The target is an Immunity protein 30 domain-containing protein from Pseudomonas, and the sequence here may cover just one domain of it. The site is a mostly helical surface where aromatic and aliphatic side chains lie alongside charged ones.

Target sequence: MELFSACHEFRHSAGFISELSLALADRLEQGTALRFIRDDVFADNELDDLLPGIIDAAIEGDIGNVPLARSVLHKFRKNGLLKEKLASSLSGYLEAEDYYVYMRVAELLLELDYFDLKAVFVSKCKESDNEDVVEVYDFFADEFKADGL

Starting design, a 68-residue minibinder: NNLSFTENYFLYLLEKIAFVQKQIGKTIASPEGTQQELEDLQAILADLIEAAEEEKIAAEKVARRRRQ

The two are predicted to dock like this:
């Protein structure tokens, strides 16, 4: 008890979730932030603040952190906040028709298994004449067709 | 407090390690301590040591990059 009382209370500082969010957005600290989130418990209001940064790490983050970010999102996959946050941000990620973004979105949607969002993604791919988007859909076509997409 | 999030988390892990090491000592010395309690604490300690080693490396990278 005294060691923890004399030690820095890591989670009790004012603005801790804001500090964690800043670390999550920093390429140097993102891995540590993701490992902390993987291993801790969060209230819904805290998770509401953190999910955009975790989603961004999985889709646009450093390649070395993508598997970790996906595993963190998988941990929260049954929390409706995650589906809601991802649904609201999906069009923004897909707007530029970037090959690597589409690859990561496809991988994430298959991991999380949100049928409605997979359907939106597949519809977006089928409407596109962009060569890179076509290539991403073709790469995952068997997986999406297994769901009837 | 000029430490990065990573450096602060590393120090926190060291403090948890010290705490768990103390609980292991108490379990060994207690007539009420069980082998299962000892094994559980040792597993926790191993996990904390592994985490601390990982975050030490990460903290050193943060410190190096800030000097540049």
């Amino acid at each position: 008890m005294e060691l923890f009382s004399a030690c820095h209370e890591f989670r009790h500082s004012a603005g801790f979730i804001s500090e964690l969010s800043l670390a999550l957005a920093d390429r140097l600290e993102q891995g540590t932030a993701l490992r902390f989130i993987r291993d801790d418990v969060f209230a819904d209001n805290e998770l509401d603040d953190l999910l955009p940064g975790i989603i961004d790490a999985a889709i646009e983050g450093d390649i070395g952190n993508v598997p970790l970010a996906r595993s963190v999102l998988h941990k929260f996959r049954k929390n409706g906040l995650l589906k809601e946050k991802l649904a609201s941000s999906l069009s923004g990620y897909l707007e530029a028709e970037d090959y690597y973004v589409y690859m990561r979105v496809a991988e994430l949607l298959l991991e999380l298994d949100y049928f409605d969002l997979k359907a939106v993604f597949v519809s977006k791919c089928k409407e596109s004449d962009n060569e890179d988007v076509v290539e991403v859909y073709d790469f995952f076509a068997d997986e999406f067709k297994a769901d009837g997409l | 407090n000029n430490l990065s999030f990573t450096e602060n988390y590393f120090l926190y892990l060291l403090e948890k390690i010290a705490f768990v090491q103390k609980q292991i000592g108490k379990t060994i010395a207690s007539p009420e301590g069980t082998q299962q309690e000892l094994e559980d604490l040792q597993a926790i300690l191993a996990d904390l040591i592994e985490a601390a080693e990982e975050e030490k490396i990460a903290a050193e990278k943060v410190a190096r990059r800030r000097r540049q």

All structures here are computed, and each effect on binding is a prediction drawn from the modelled interface, not a measurement.

At the start, binder helix 1 sets F5, Y9 and Y12 against a hydrophobic patch around target F10, while binder T6 hydrogen bonds to target E29. On binder helix 2, E54 and E55 form salt bridges with target R35, and binder V62 and R65 rest against target L28. Each variant makes one or more swaps in the best design so far and is compared with it.

## Variant 1: E55Y, R65F

After E55Y and R65F, the predicted affinity for the target is far lower. Both sit on helix 2, where binder E55 hydrogen bonds to target T32 and pairs with target R35, and binder R65 lies against target L28. The variant cannot be placed reliably, so its contacts are unknown. Losing the salt bridge is a plausible cause, though neither swap is tested alone.

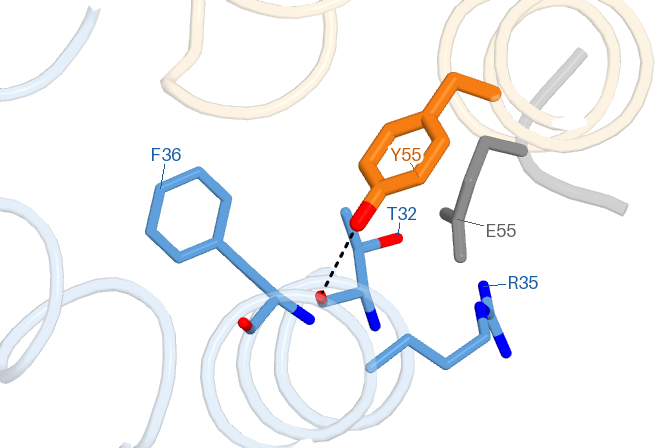
Binder swap E55Y, with the old side chain in gray, the new one in orange, and target T32, R35 and F36 in blue. Only one of the repeated predictions is pictured each time, with dashes for its possible hydrogen bonds; the description keeps to bonds found in a majority of the models.

## Variant 2: S4Y, E15H, A58E

In simulations of the complex, the S4Y, E15H, A58E variant is predicted to bind far less favorably than the best design so far. The original residues only graze the target: loop residue S4 at target E29, helix 1 residue E15 at target C7, and helix 2 residue A58 at target T32 and R35. No dependable binding geometry emerges. Larger side chains at binder positions 4 and 58 might crowd the interface, but such light contacts do not explain the result.

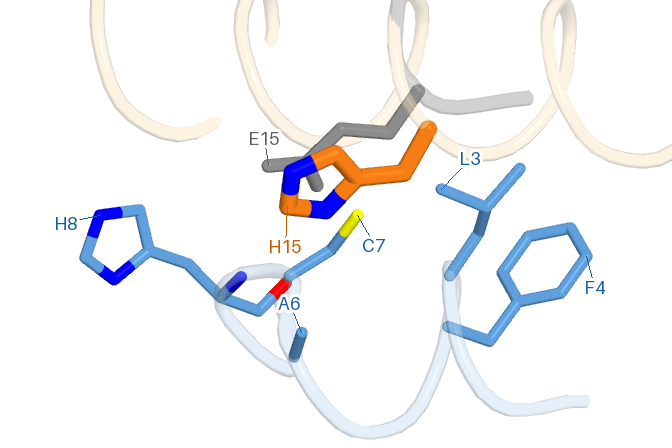
Binder swap E15H, laid onto the earlier design's pose, near target L3, A6 and C7.

## Variant 3: F19A, E55W

Against the best design so far, F19A with E55W likely loses heavily on predicted binding. Alanine removes a helix 1 ring that skims target M1, L3 and F4, while tryptophan replaces the acid that engages target T32 and R35. The modelled placement is again uncertain. As in variant 1, a bulky neutral ring at binder position 55 is a reasonable suspect.

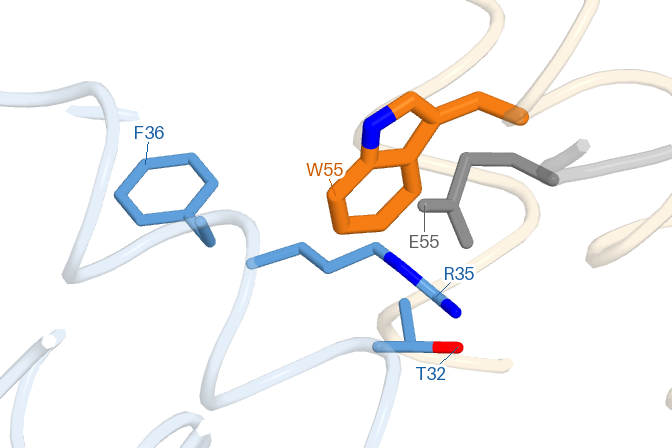
Binder swap E55W beside target T32, R35 and F36.

## Variant 4: Y12F

The binder bearing Y12F is predicted to stick to the target better than the best design so far. On helix 1, tyrosine meets target F10, whereas phenylalanine also reaches target A6 and C7. The binder shifts, its R65 gaining a salt bridge to target D26 and its Y9 leaving target T32. Dropping the hydroxyl may let the ring settle onto this nonpolar surface, or the benefit may come from the wider shift. Y12F is carried forward.

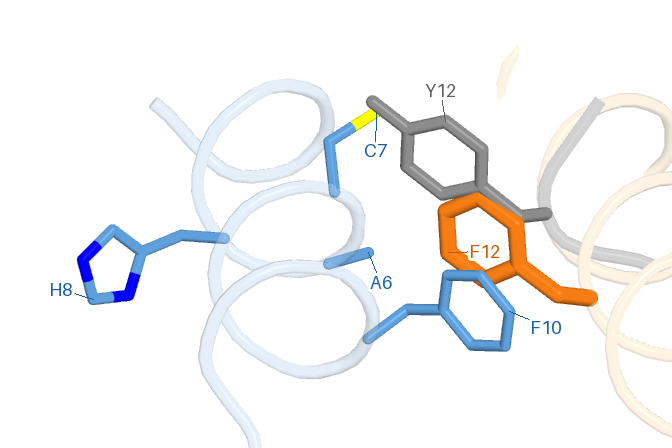
Binder swap Y12F with target A6, C7, H8 and F10.

## Variant 5: Y9F, F19Y

After Y9F and F19Y, both on helix 1, the computed affinity is lower. Binder F9 keeps target F10 and F36 and adds target T32, while binder Y19 keeps target L3 and adds target F4. Binder R65 loses its salt bridge as binder R66 pairs with target D26 and E29. These contacts do not account for the decline, a reminder that touching more of the target need not help.

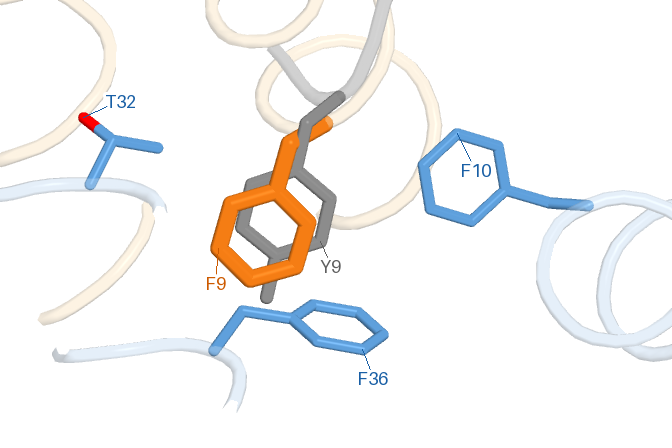
Binder swap Y9F with target F10, T32 and F36.

## Variant 6: T6S, F19I

In simulations, the T6S, F19I variant is predicted to bind less favorably than the best design so far. Near the start of helix 1, serine keeps the hydrogen bonding to target E29 and extends it to target T32, but its packing moves from target T32 to E29. Binder I19 loses the phenylalanine's contact with target L3. Either that loss or the missing threonine methyl group could be responsible.

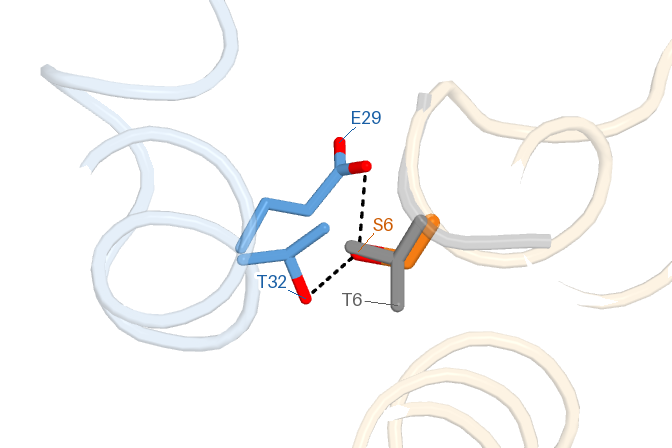
Binder swap T6S next to target E29 and T32.

## Variant 7: F5S, F12V, E55D

Against the best design so far, the combination of F5S, F12V and E55D likely loses on computed binding by a wide margin. Binder F5 nestles among target F10, F16, L20, A23, T32 and F36, and binder F12 covers target A6, C7 and F10. The swaps remove both rings and shorten the acid that reaches target R35. No trustworthy complex results, and any of these losses could contribute.

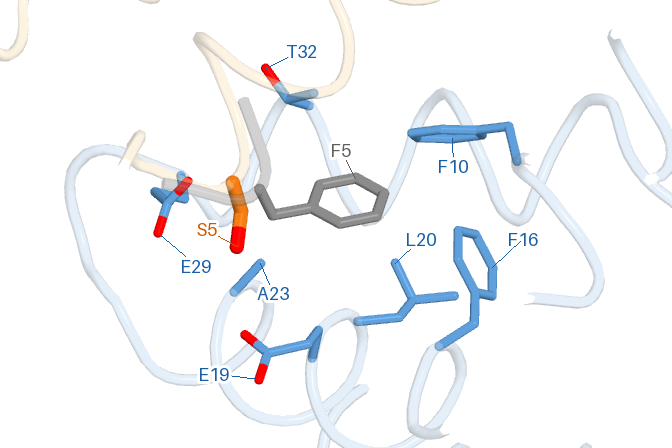
Binder swap F5S, laid onto the earlier design's pose, among target F10, F16, L20, A23 and T32.

## Variant 8: K16L, I44M, E54T

The binder bearing K16L, I44M and E54T is expected to stick better than the best design so far. On helix 1, position 16 moves from target C7 to target L3, a natural partner for leucine. On helix 2, position 44 has no lasting contact before or after, and T54 still touches target R35 but lacks the glutamate's salt bridge. That bridge therefore seems dispensable, and the leucine contact may help, though no swap is isolated. All three are carried forward.

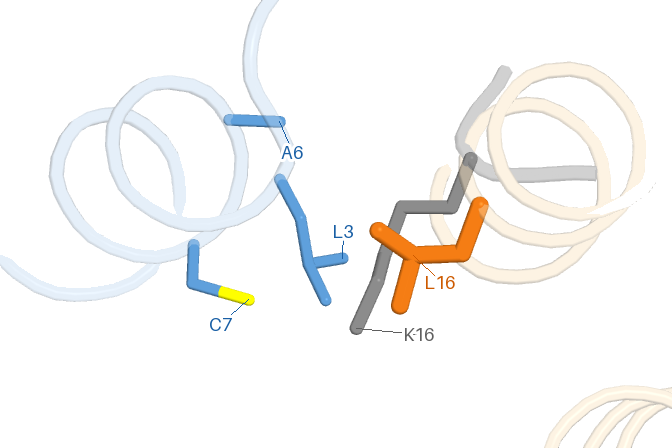
Binder swap K16L with target L3, A6 and C7.

## Variant 9: T6R, F12Y

After T6R and F12Y, the predicted affinity is much lower. Binder R6 gains a salt bridge to target E29 and hydrogen bonds to target T32 and the backbone of target L28, but brings positive charge close to target R35. Binder position 12 loses target A6, and binder L16 loses target L3. Repulsion and disturbed packing may outweigh the new polar contacts.

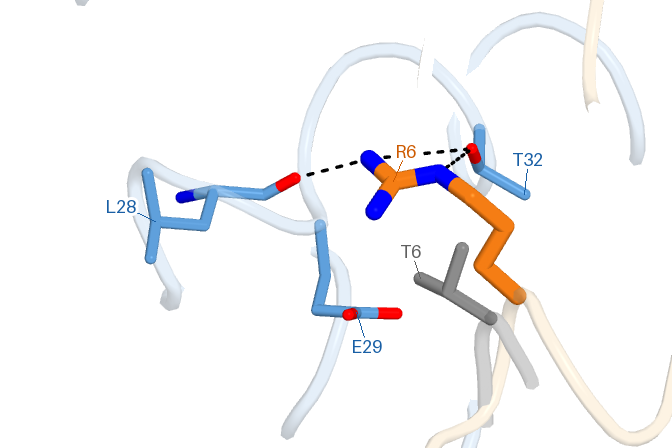
Binder swap T6R beside target L28, E29 and T32.

## Variant 10: L16R, E55R

In the simulated complex, the L16R, E55R variant is expected to bind much less favorably than the best design so far. Binder R16 keeps target L3 and adds target C7, although it places a charge on a nonpolar surface. Binder R55 gives up the hydrogen bond to target T32 and the salt bridge to target R35, scarcely reaching either. Reversing the charge opposite an arginine is probably costly, but L16R may share the blame.

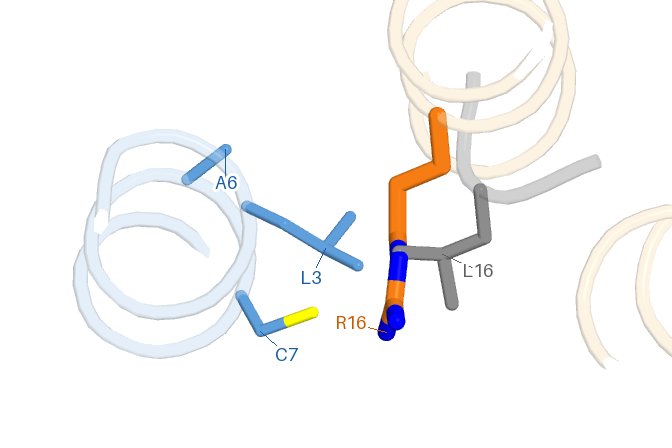
Binder swap L16R with target L3, A6 and C7.

## Variant 11: F19I, K22E

Against the best design so far, F19I with K22E likely wins on predicted binding. Binder position 19 keeps target L3 and trades target E2 for M1, a better chemical match for a hydrophobic side chain. Binder L16 also gains target C7, while binder F12 loses target A6. Position 22, further along helix 1, makes no stable contact as either residue.

In variant 6, I19 finds no steady partner, so its value may depend on neighbors such as binder L16. A longer-range charge effect from K22E is also possible. Both swaps are carried forward.

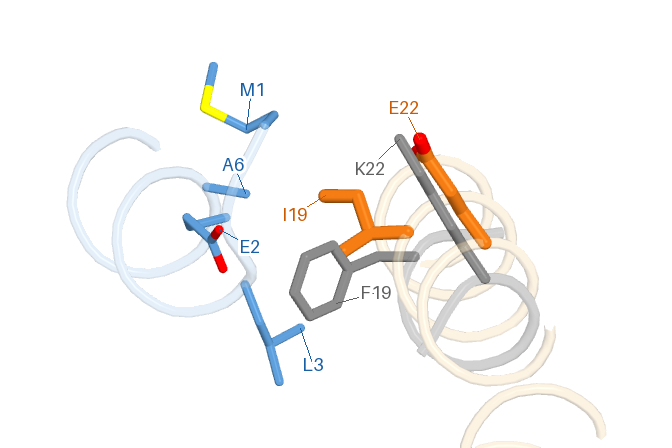
Binder swaps F19I and K22E with target M1, E2, L3 and A6.

## Variant 12: Y9A, L16A, I19V

The binder bearing Y9A, L16A and I19V is predicted to stick far worse than the best design so far. Binder A9 keeps target F36 but loses target F10. Binder A16 loses target C7 and only brushes target L3, and binder V19 exchanges target M1 for E2. Every swap shrinks a side chain on helix 1, suggesting that this face needs bulk to cover the target's hydrophobic surface.

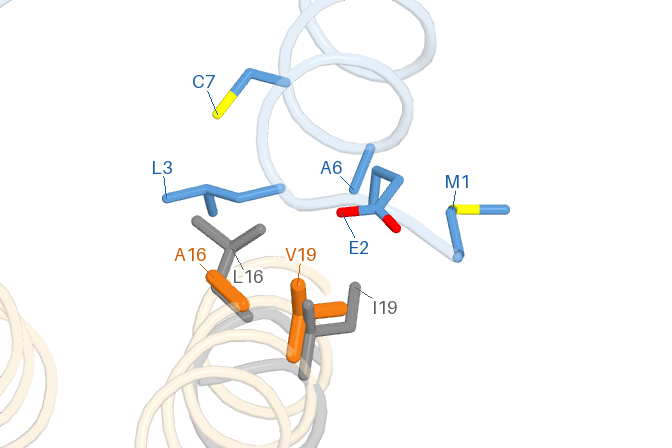
Binder swaps I19V and L16A with target M1, E2, L3 and C7.

## Variant 13: T6K, N8K

After T6K and N8K, the modelled affinity is far lower. Binder K6 loses threonine's side-chain hydrogen bond to target E29, forms one to target T32, and sits near positive target R35. Binder position 8 goes from skimming target F10 to forming a salt bridge with target E19. Meanwhile, binder R65 loses its bridge to target D26 and nears target R27. As in variant 9, like charges may cancel the benefit of a new ion pair.

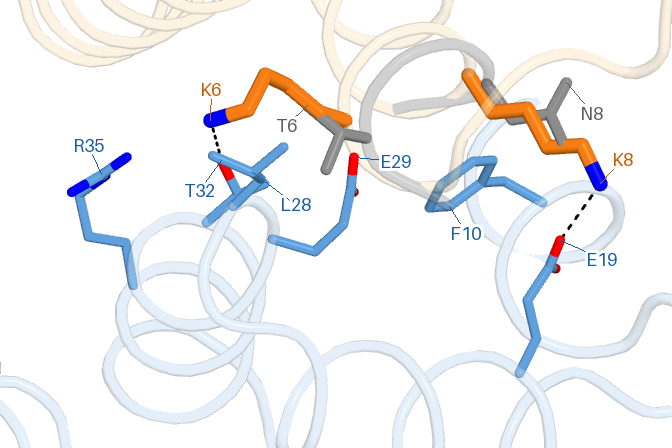
Binder swaps T6K and N8K with target F10, E19, E29, T32 and R35.

## Variant 14: F5N

In simulations, the F5N variant is predicted to bind far less favorably than the best design so far. The binder's phenylalanine fills a pocket lined by target F16, L20, A23, T32 and F36, and with asparagine there the binder has no reliable placement. This lone swap points to F5 as an anchor, presumably because a small polar amide cannot replace a buried ring.

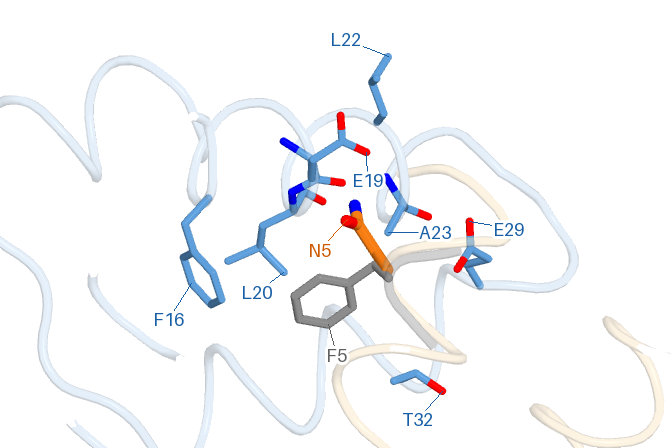
Binder swap F5N, laid onto the earlier design's pose, among target F16, L20, A23 and T32.

## Variant 15: E15M, T54W, E55R

Against the best design so far, the E15M, T54W, E55R variant likely loses badly on modelled binding. Binder position 15 stays peripheral, near target A6. Binder W54 loses threonine's contact with target R35, and binder R55 again forfeits the polar links to target T32 and R35. The charge reversal shared with variant 10 is the likeliest cause, though the tryptophan may add to it.

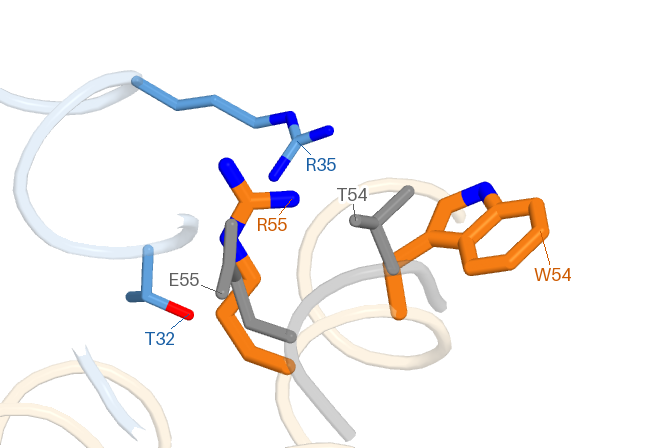
Binder swaps E55R and T54W opposite target T32 and R35.

## Variant 16: F12Y

The binder bearing F12Y is expected to stick about as well as the best design so far, which keeps F12. Either ring lies against target C7 and F10. The advantage of phenylalanine in variant 4 thus seems to depend on context, perhaps on the contact with target A6 that is now absent. The tie also points toward T6R as the main problem in variant 9.

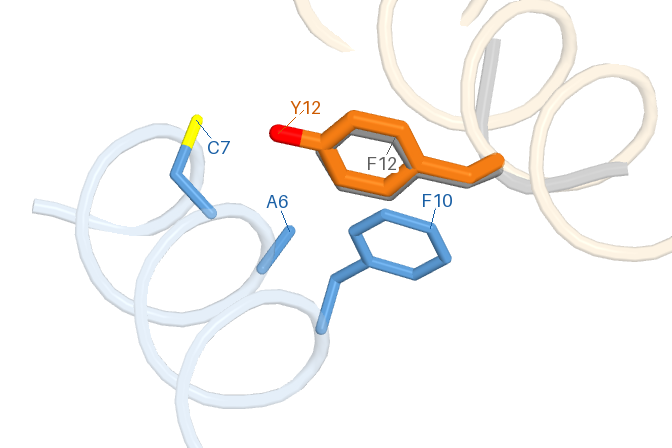
Binder swap F12Y with target A6, C7 and F10.

## Variant 17: V62F

After V62F, the predicted affinity is lower. Late in helix 2, valine only lightly meets target L28 and E29. Phenylalanine presses against target E29, which gains a hydrogen bond from binder S4 but loses its packing with binder T6. A large ring may be a poor neighbor for this acid and may disturb its fit with helix 1.

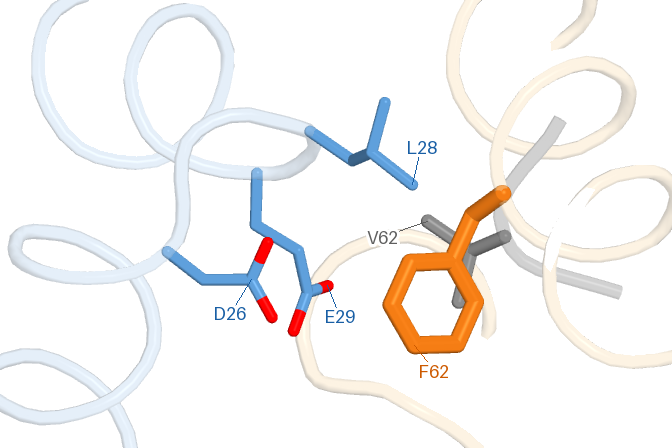
Binder swap V62F near target D26, L28 and E29.

## The best design and what the target favors

Variant 11 is the best overall. It carries Y12F, K16L, F19I, K22E, I44M and E54T, has a confidently modelled interface, and is predicted to bind far better than the start.

Final sequence: NNLSFTENYFLFLLELIAIVQEQIGKTIASPEGTQQELEDLQAMLADLIEAAETEKIAAEKVARRRRQ

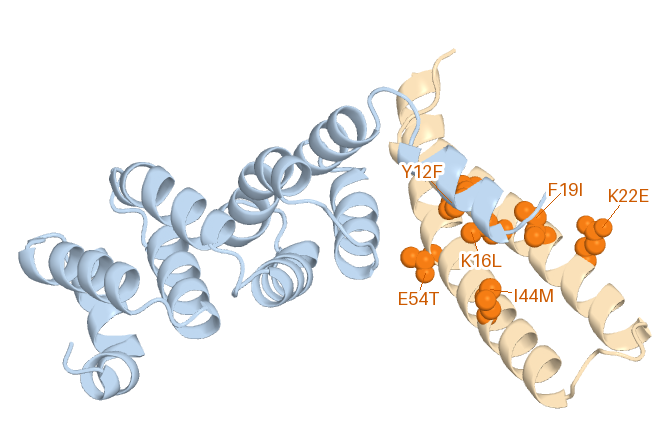
The whole final complex, with the target in pale blue, the binder in pale orange, and side chains that differ from the start as orange spheres.

The predictions favor a substantial hydrophobic face on binder helix 1. They call for phenylalanine at position 5, in the pocket around target F16, L20 and A23, and support tyrosine at position 9, against target F10 and F36. Binder position 12 suits an aromatic ring over target C7 and F10, with phenylalanine and tyrosine about equal in the final setting. Binder L16, I19 and M44 gather around target L3, although their separate contributions are unresolved.

Among polar contacts, the predictions favor threonine at binder position 6, hydrogen bonded to target E29, and glutamate at binder position 55, engaging target T32 and R35. Every variant replacing that glutamate fares far worse, though always with other swaps present. Binder position 54 can do without an acid, and binder R65 supplies a salt bridge to target D26 while resting on target L28.

On the binder, the predictions argue against small polar residues at position 5, positive charge at 6 or 55 near target R35, shrinking positions 9, 16 and 19 together, and a bulky ring at 62.